Client: My target is the crossover junction endodeoxyribonuclease RuvC from Alphaproteobacteria: MAKIILGIDPGLLHTGWAIIESAGQTRKYISSGVILPKVKDPLEVRLTRIFNEIIKVCETFRPDECAIEITFVNNNPTSTLLLGHARAAAIVAVGTKKIPIFEIQPNVIKKAITGSGHADKSQITSMLKILLPNAKPQTTDEADAIAIALAHSNIIRY

My starting binder is a nanobody: QVQLVESGGGLVQAGGSLRLSCGASGTISRIYIMGWYRQASGKQRELVASINILGTLYYADSVKGRFTISRDNAKNTVYLQMNSLKPEDTAVYYCKAIIPAGGGFEGYWGQGTQVTVSS

Predicted structure:
């Protein structure tokens, strides 16, 4: 009946996560946070931090499904690679808990939140405040993770 | 609690026009997003047009310039004006509304209205 959905916005500097409850036609914010690996730490320590913190989120909230945004290659190969590393750390953590992972396209996220596949960040942020007034994300990474989880919760509801 | 009722569908020849209406009834304080989706036989439901509480409009590429979404907030009604209809527009058209519910929101679908465009 009710499903608990984990959304992840991966990043080596900031990884956002969010927990949404989906029950029938209702969507509710449960929790969100950000993982902040220390910039001075070696890569493997930073990735391990992401892995361990996502494990803790999964153990705390027992999500039924996880949603993560599809990564597109950008013009900065280094940032694309580092994002890929952070993304993989989060995916492996969720996978060890046997939680199914679903990849969501950016335009689908935008459509689900605003009704428009072309919405900018400001429009997405404004609609999130309206849709989930109890959610008070402290960072854009948390807001993005909330949007990812919400979009996933709405894709299969026909 | 909330019900959405579509109307205005039917059979029309290519090049013709139809106007769909979606009325929302029940206890509704406001509507965050209203949209029109369509589902052709054997295909997945796709978003065609939407309007949200901030005034943001969206149209799928396949209908831009031919379809116009509008709303009447006083009546909690959304319209889809469909001009220059093509056989490819044949589908069941569904209205969806996102409305407040507790500390979040709920989504409601209408029953759908058939649009058939003959060549």
């Amino acid at each position: 009946m009710a499903k608990i959905i984990l959304g992840i916005d991966p990043g080596l500097l900031h990884t956002g996560w969010a927990i949404i409850e989906s029950a029938g036609q209702t969507r509710k914010y449960i929790s969100s946070g950000v993982i902040l690996p220390k910039v001075k730490d070696p890569l493997e320590v930073r990735l391990t931090r992401i892995f361990n913190e996502i494990i803790k989120v999964c153990e705390t909230f027992r999500p039924d499904e996880c949603a993560i945004e599809i990564t597109f290659v950008n013009n900065n190969p280094t940032s694309t690679l580092l994002l890929g590393h952070a993304r993989a750390a989060a995916i492996v953590a969720v996978g060890t808990k046997k939680i199914p992972i679903f990849e969501i396209q950016p335009n689908v996220i935008k459509k689900a939140i605003t009704g428009s596949g072309h919405a900018d960040k400001s429009q997405i942020t404004s609609m999130l405040k309206i849709l989930l007034p109890n959610a008070k994300p402290q960072t854009t990474d948390e807001a993005d993770a909330i949007a990812i989880a919400l979009a996933h919760s709405n894709i299969i509801r026909y | 609690q909330v019900q959405l009722v579509e109307s205005g569908g039917g059979l029309v020849q290519a090049g013709g026009s139809l106007r769909l209406s979606c009325g929302a009834s029940g206890t509704i304080s406001r509507i965050y997003i209203m949209g029109w989706y369509r589902q052709a036989s054997g295909k997945q439901r796709e978003l065609v047009a939407s309007i949200n509480i901030l005034g943001t409009l969206y149209y799928a590429d396949s209908v831009k310039g031919r379809f116009t979404i509008s709303r009447d907030n006083a009546k909690n009604t959304v319209y889809l004006q469909m001009n220059s209809l093509k056989p490819e527009d044949t589908a069941v058209y569904y209205c969806k509304a996102i409305i407040p519910a507790g500390g979040g929101f709920e989504g409601y679908w209408g029953q759908g209205t058939q649009v058939t465009v003959s060549s």

Where do they meet?

Consultant: The binder's CDR1 and CDR2 loops cover a hydrophobic helical patch, target M127, I130 and L131, and CDR2 also reaches target K111 to S116. CDR3 pairs with the backbone of a target strand at Q25 and R27. Numbering is sequential along each chain. All structures and binding effects here are computed, not measured.

Client: Y32K with G103R: good idea or bad idea for binding?

Consultant: Bad idea; predicted binding drops. Y32 in CDR1 rests on target I130 and L131, which probably suit a charged lysine poorly, while G103 in CDR3 only grazes the target. The mutant has no reliable pose, so its contacts are unknown.

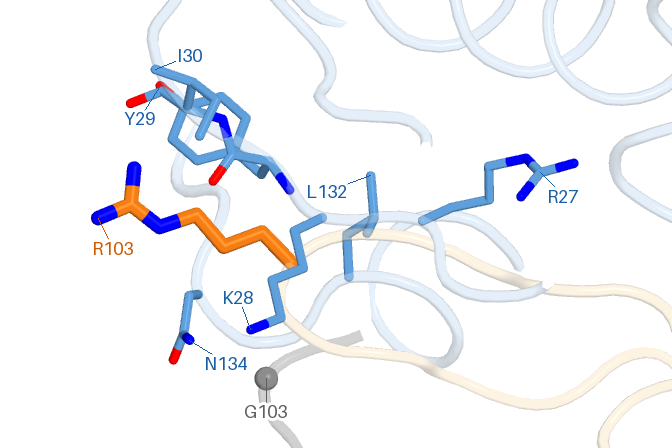
G103R laid onto the earlier pose, with the old residue gray, the new one orange, and target residues including Y29 and N134 blue. The close-ups each come from a single predicted structure, whose polar contacts are dashed; the text counts only contacts that most of the models share.

Client: Does binding get worse or better with S50Y, T56N, G104Y and F105Y?

Consultant: Worse, most likely. S50 in CDR2 hydrogen-bonds to the backbone of target G115, and F105 in CDR3 nestles against target R27, L131, L132 and L150. T56 and G104 make little contact. The tyrosines may crowd the interface, but their placement is uncertain.

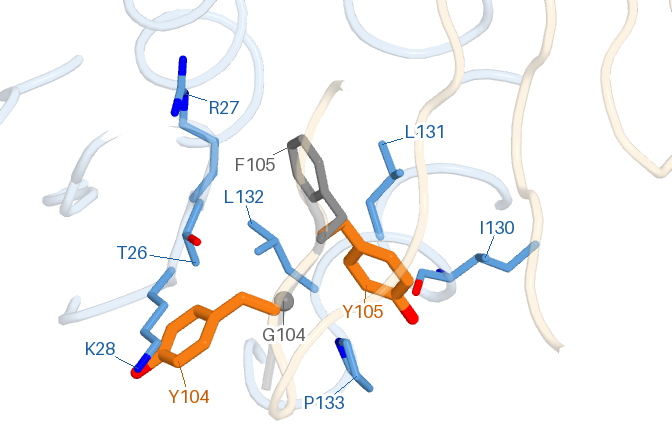
F105Y and G104Y laid onto the earlier pose, near target R27, L131 and L132.

Client: What do T56Y and Y58S do to affinity?

Consultant: They are predicted to lower it. Y58 in CDR2 lies against target K111, G115, S116 and H118, hydrogen-bonding to the lysine. Serine probably cannot span that surface, though without a dependable pose T56Y is also suspect.

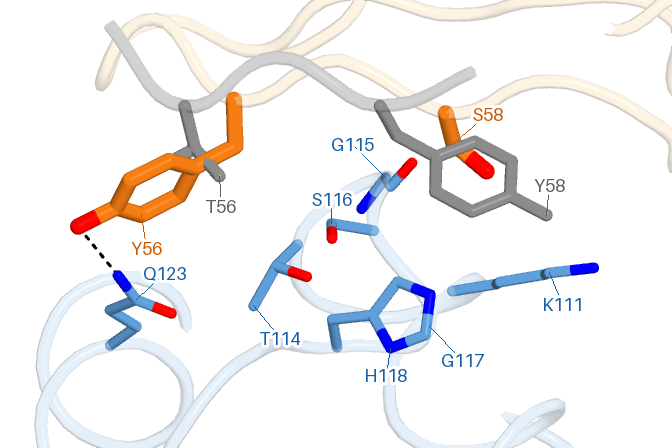
Y58S and T56Y near target K111, S116 and Q123.

Client: After L54F, Y58D, G103R and G107K, how well does it bind?

Consultant: Probably less well than before. L54 in CDR2 touches target S126, M127 and I130, and G107 in CDR3 pairs with the backbone of target Q25. The model cannot place this mutant confidently, leaving the cause open.

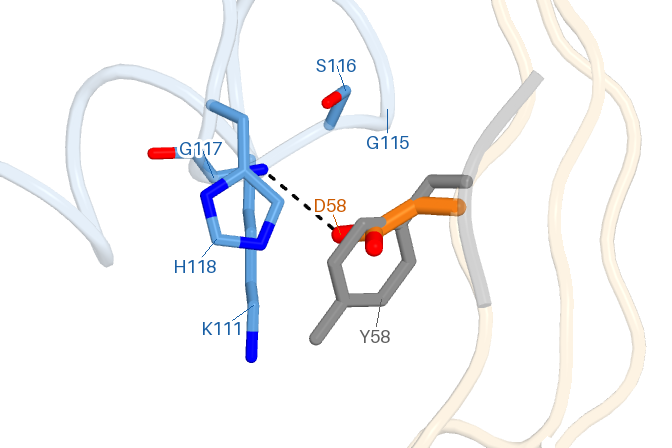
Y58D near target K111, S116 and H118.

Client: Should I expect N52K with G103Q to boost binding?

Consultant: No, expect a decline. N52 in CDR2 hydrogen-bonds to the backbone of target T114 and touches target M127. Lysine may be too long to replace that amide, although no trustworthy pose emerges.

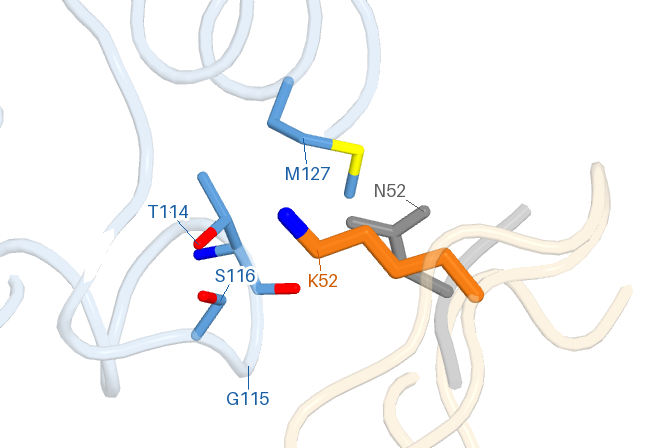
N52K laid onto the earlier pose, near target T114 and M127.

Client: L54F with Y58D alone: good idea or bad?

Consultant: Bad; modelled binding drops even without the CDR3 mutations, and the pose is unresolved. Either extra bulk against the target helix or the lost ring beside target K111 could be responsible.

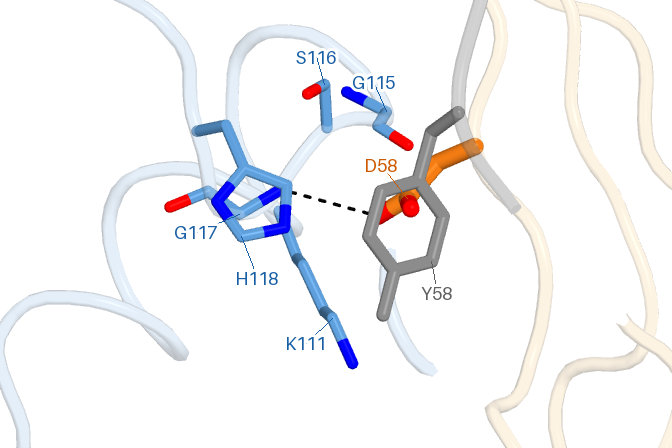
Y58D beside target K111, G115 and S116.

Client: Is binding worse or better with Y32E and L57I?

Consultant: Worse, the prediction says, with no settled pose. L57 in CDR2 only brushes target S116, so I suspect the charge at position 32, facing nonpolar target I130 and L131.

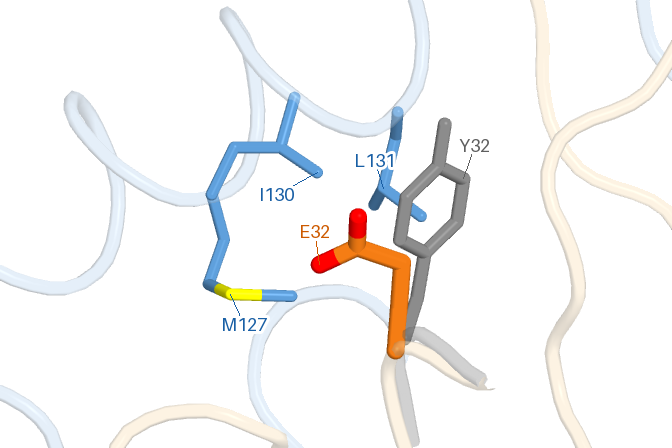
Y32E laid onto the earlier pose, near target I130 and L131.

Client: What do I33W, G103L, F105V and Y108R do to affinity?

Consultant: They lower predicted affinity. I33 in CDR1 meets target T114 and M127, where tryptophan may be too large, while valine may underfill the space F105 occupies. G103 and Y108 are peripheral. No reliable pose tests either explanation.

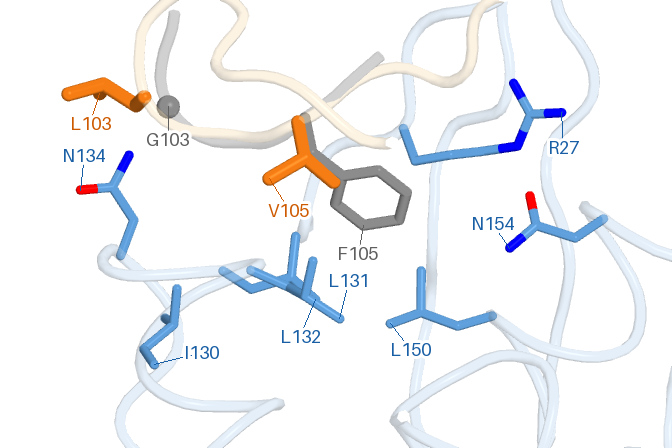
F105V and G103L laid onto the earlier pose, near target R27, L132 and L150.

Client: After N52M and G104K, how well does it bind?

Consultant: Less well, by the prediction. Methionine cannot reproduce N52's hydrogen bond to target T114, and lysine adds bulk where G104 skims target R27, L131 and L132. Either could matter; the new contacts are uncertain.

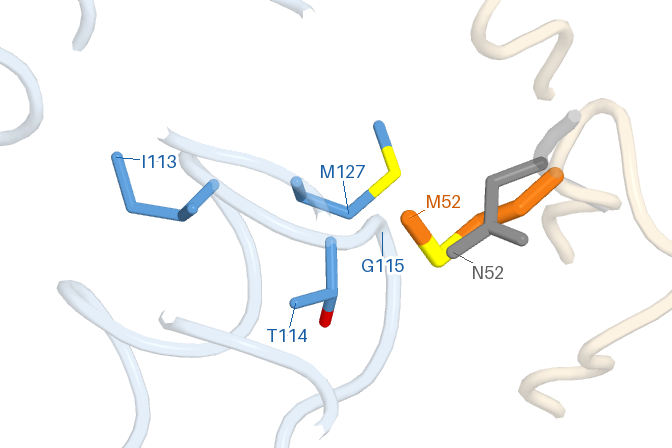
N52M laid onto the earlier pose, near target T114 and M127.

Client: Should I expect a boost from F105L with E106D?

Consultant: No, expect a decline, so the starting design remains the current lead. Leucine offers the target's leucines less surface than F105, and aspartate may fall short of E106's hydrogen-bond partner, target T26. The pose is too uncertain to tell.

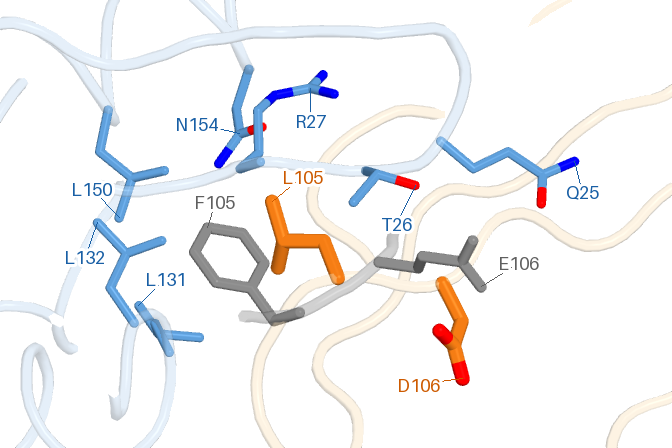
F105L and E106D near target T26, R27 and L131.

Client: Y32L with G102D: good idea or bad?

Consultant: Good idea; predicted affinity rises sharply, and this becomes the current lead. L32 keeps the contacts with target I130 and L131, perhaps fitting them better than tyrosine. D102 in CDR3 just reaches target K28, a plausible charge match, and G103 gains a backbone hydrogen bond with target Y29. Binder I33 and S50 lose packing against target T114 and G115, respectively, and E106 loses its bond to target T26. Neither mutation can take sole credit.

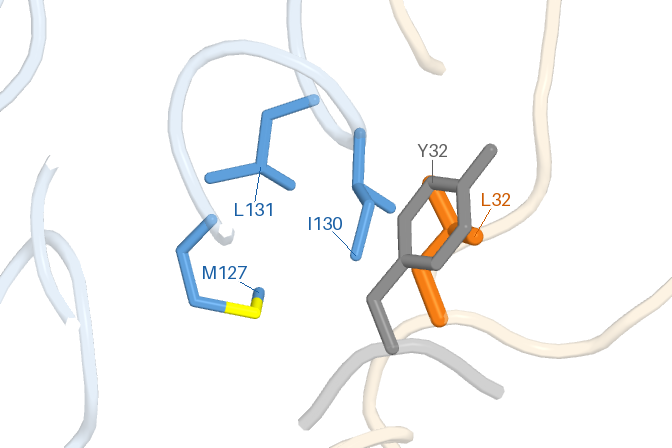
Y32L near target M127, I130 and L131.

Client: Does binding get worse or better with T56I and E106R?

Consultant: Better, according to the model, and both carry forward. T56 hardly engages the target, whereas I56 sits against target T114 and Q123, suggesting useful added packing. R106 touches target Q25 as the glutamate does, and Y58 loses contact with target G115.

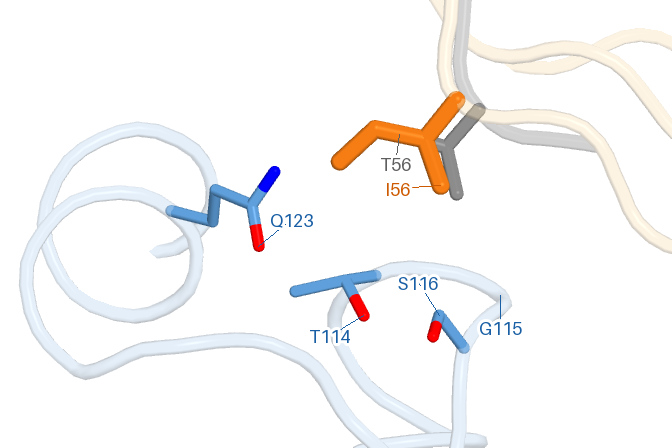
T56I near target T114 and Q123.

Client: What do L32V, Y58W, I98L and G103N do to affinity?

Consultant: Nothing meaningful; predicted affinity holds steady and the current lead stays. V32 retains target I130 and L131, and W58 keeps target K111 while adding target Y158. L98 in CDR3 gains target I155 and I156, and N103 hydrogen-bonds to target Y29 and N134. L54 trades target I130 for Q123 and S126. The contacts don't explain the lack of gain.

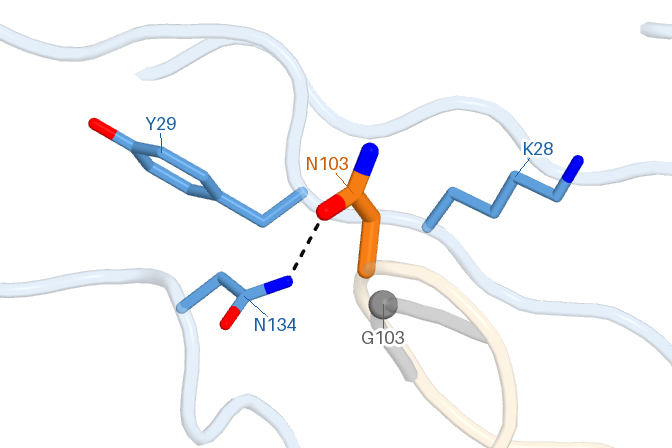
G103N near target K28, Y29 and N134.

Client: After Y58D and F105Y, how well does it bind?

Consultant: Probably less well, going by the model. Y105 keeps the phenylalanine's contacts, but D58 leaves target K111 for hydrogen bonds with target S116 and G117. Despite gains elsewhere, framework L47 loses target Y158 and I56 loses target T114. The new polar contacts may not repay the lost packing.

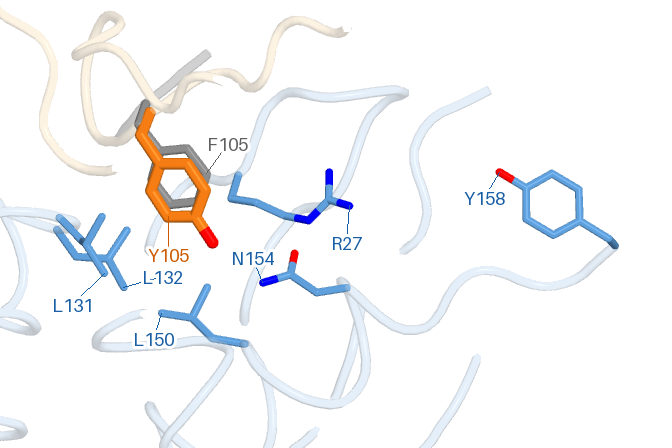
F105Y near target R27, L131, L132 and L150.

Client: Should I expect L57I with Y58D to boost binding?

Consultant: No, expect a decline. D58 forms a salt bridge with target K111, yet I57 makes no lasting contact and L47 again loses target Y158. Since the tryptophan mutant holds steady, I infer that a ring at 58 matters more than complementary charge.

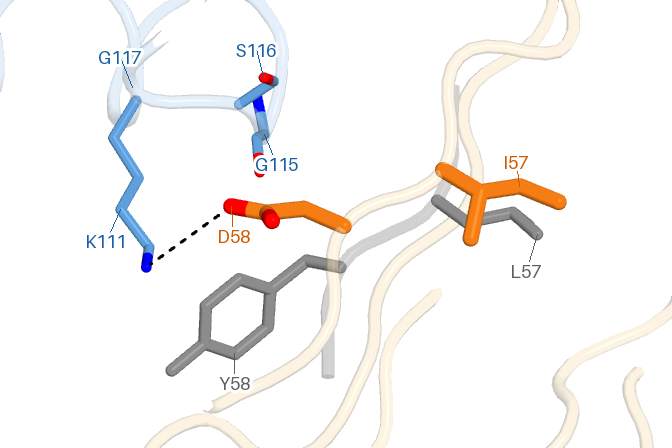
Y58D and L57I near target K111, G115 and S116.

Client: L32I, D102Q, G104F and F105E: good idea or bad?

Consultant: Bad idea; predicted binding drops steeply, with no credible pose. L32I is conservative and D102 peripheral. Likelier causes are a charge replacing F105 among target L131, L132 and L150, and a ring crowding the space around G104.

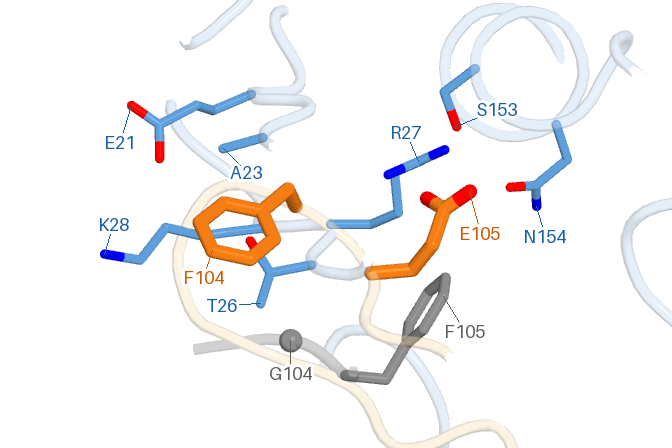
F105E and G104F laid onto the earlier pose, near target T26, R27 and K28.

Client: Is binding worse or better with L54I and G104R?

Consultant: Far worse, as predicted here. L54 lies against target M127 and I130, while G104 runs close to target R27, L131 and L132. Arginine may not fit there, or the loop may need glycine's flexibility, but the mutant cannot be placed reliably.

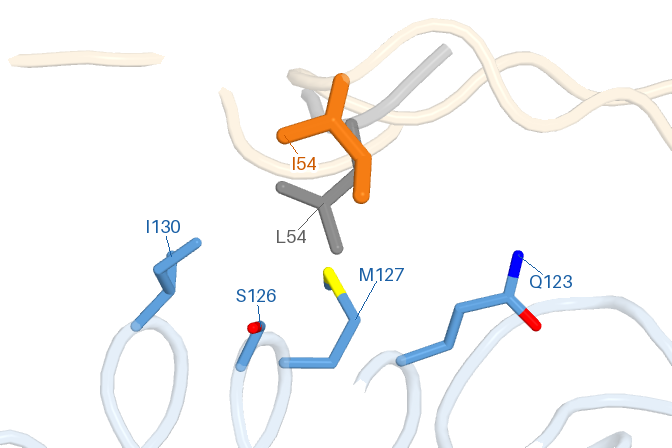
L54I laid onto the earlier pose, near target M127 and I130.

Client: What do S50T, L54I, K96R and D102E do to affinity?

Consultant: They raise predicted affinity, and all join the current lead. T50 reaches target Y158, where serine has no steady contact. K96 in CDR3 only grazes target Q25, but R96's guanidinium can bridge partners, and it hydrogen-bonds to both target Q25 and the backbone of target I155. I54 keeps target M127 and swaps target I130 for Q123, E102 still brushes target K28, and I98 gains target I156. Credit is shared, but L54I being tolerated here points to G104R as the previous mutant's problem.

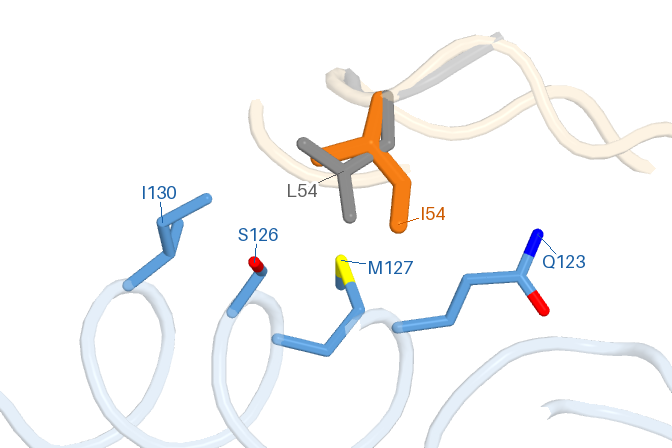
L54I near target Q123, M127 and I130.

Client: Which design comes out best overall?

Consultant: The one carrying Y32L, S50T, L54I, T56I, K96R, G102E and E106R. It has a confidently modelled interface and is predicted to bind far better than the start: QVQLVESGGGLVQAGGSLRLSCGASGTISRILIMGWYRQASGKQRELVATINIIGILYYADSVKGRFTISRDNAKNTVYLQMNSLKPEDTAVYYCRAIIPAEGGFRGYWGQGTQVTVSS

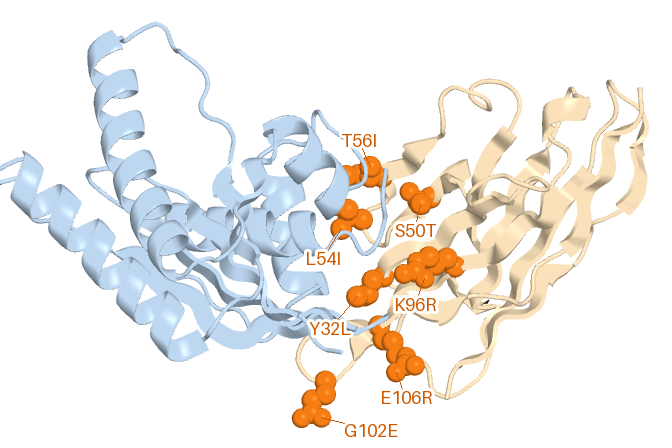
The final complex, with the target pale blue, the binder pale orange and side chains that differ from the start as orange spheres.

Client: What does this target want from a binder?

Consultant: The mutations come in groups, so single-position preferences are inferences. The predictions favor aliphatic side chains at binder 32, 33, 53, 54 and 56, covering target M127, I130, L131 and their surroundings. They favor N52 for its bond to target T114, and an aromatic residue at 58 against target K111 and Y158, with T50 alongside.

In CDR3, they favor backbone pairing from binder 103, 105 and 107 to target Y29, R27 and Q25, with F105 among the target's leucines. R96 and an acidic residue at 102 accompany gains. They disfavor charge at 32, long replacements for N52, small polar residues at 58, bulk at G104 and substitutions of F105.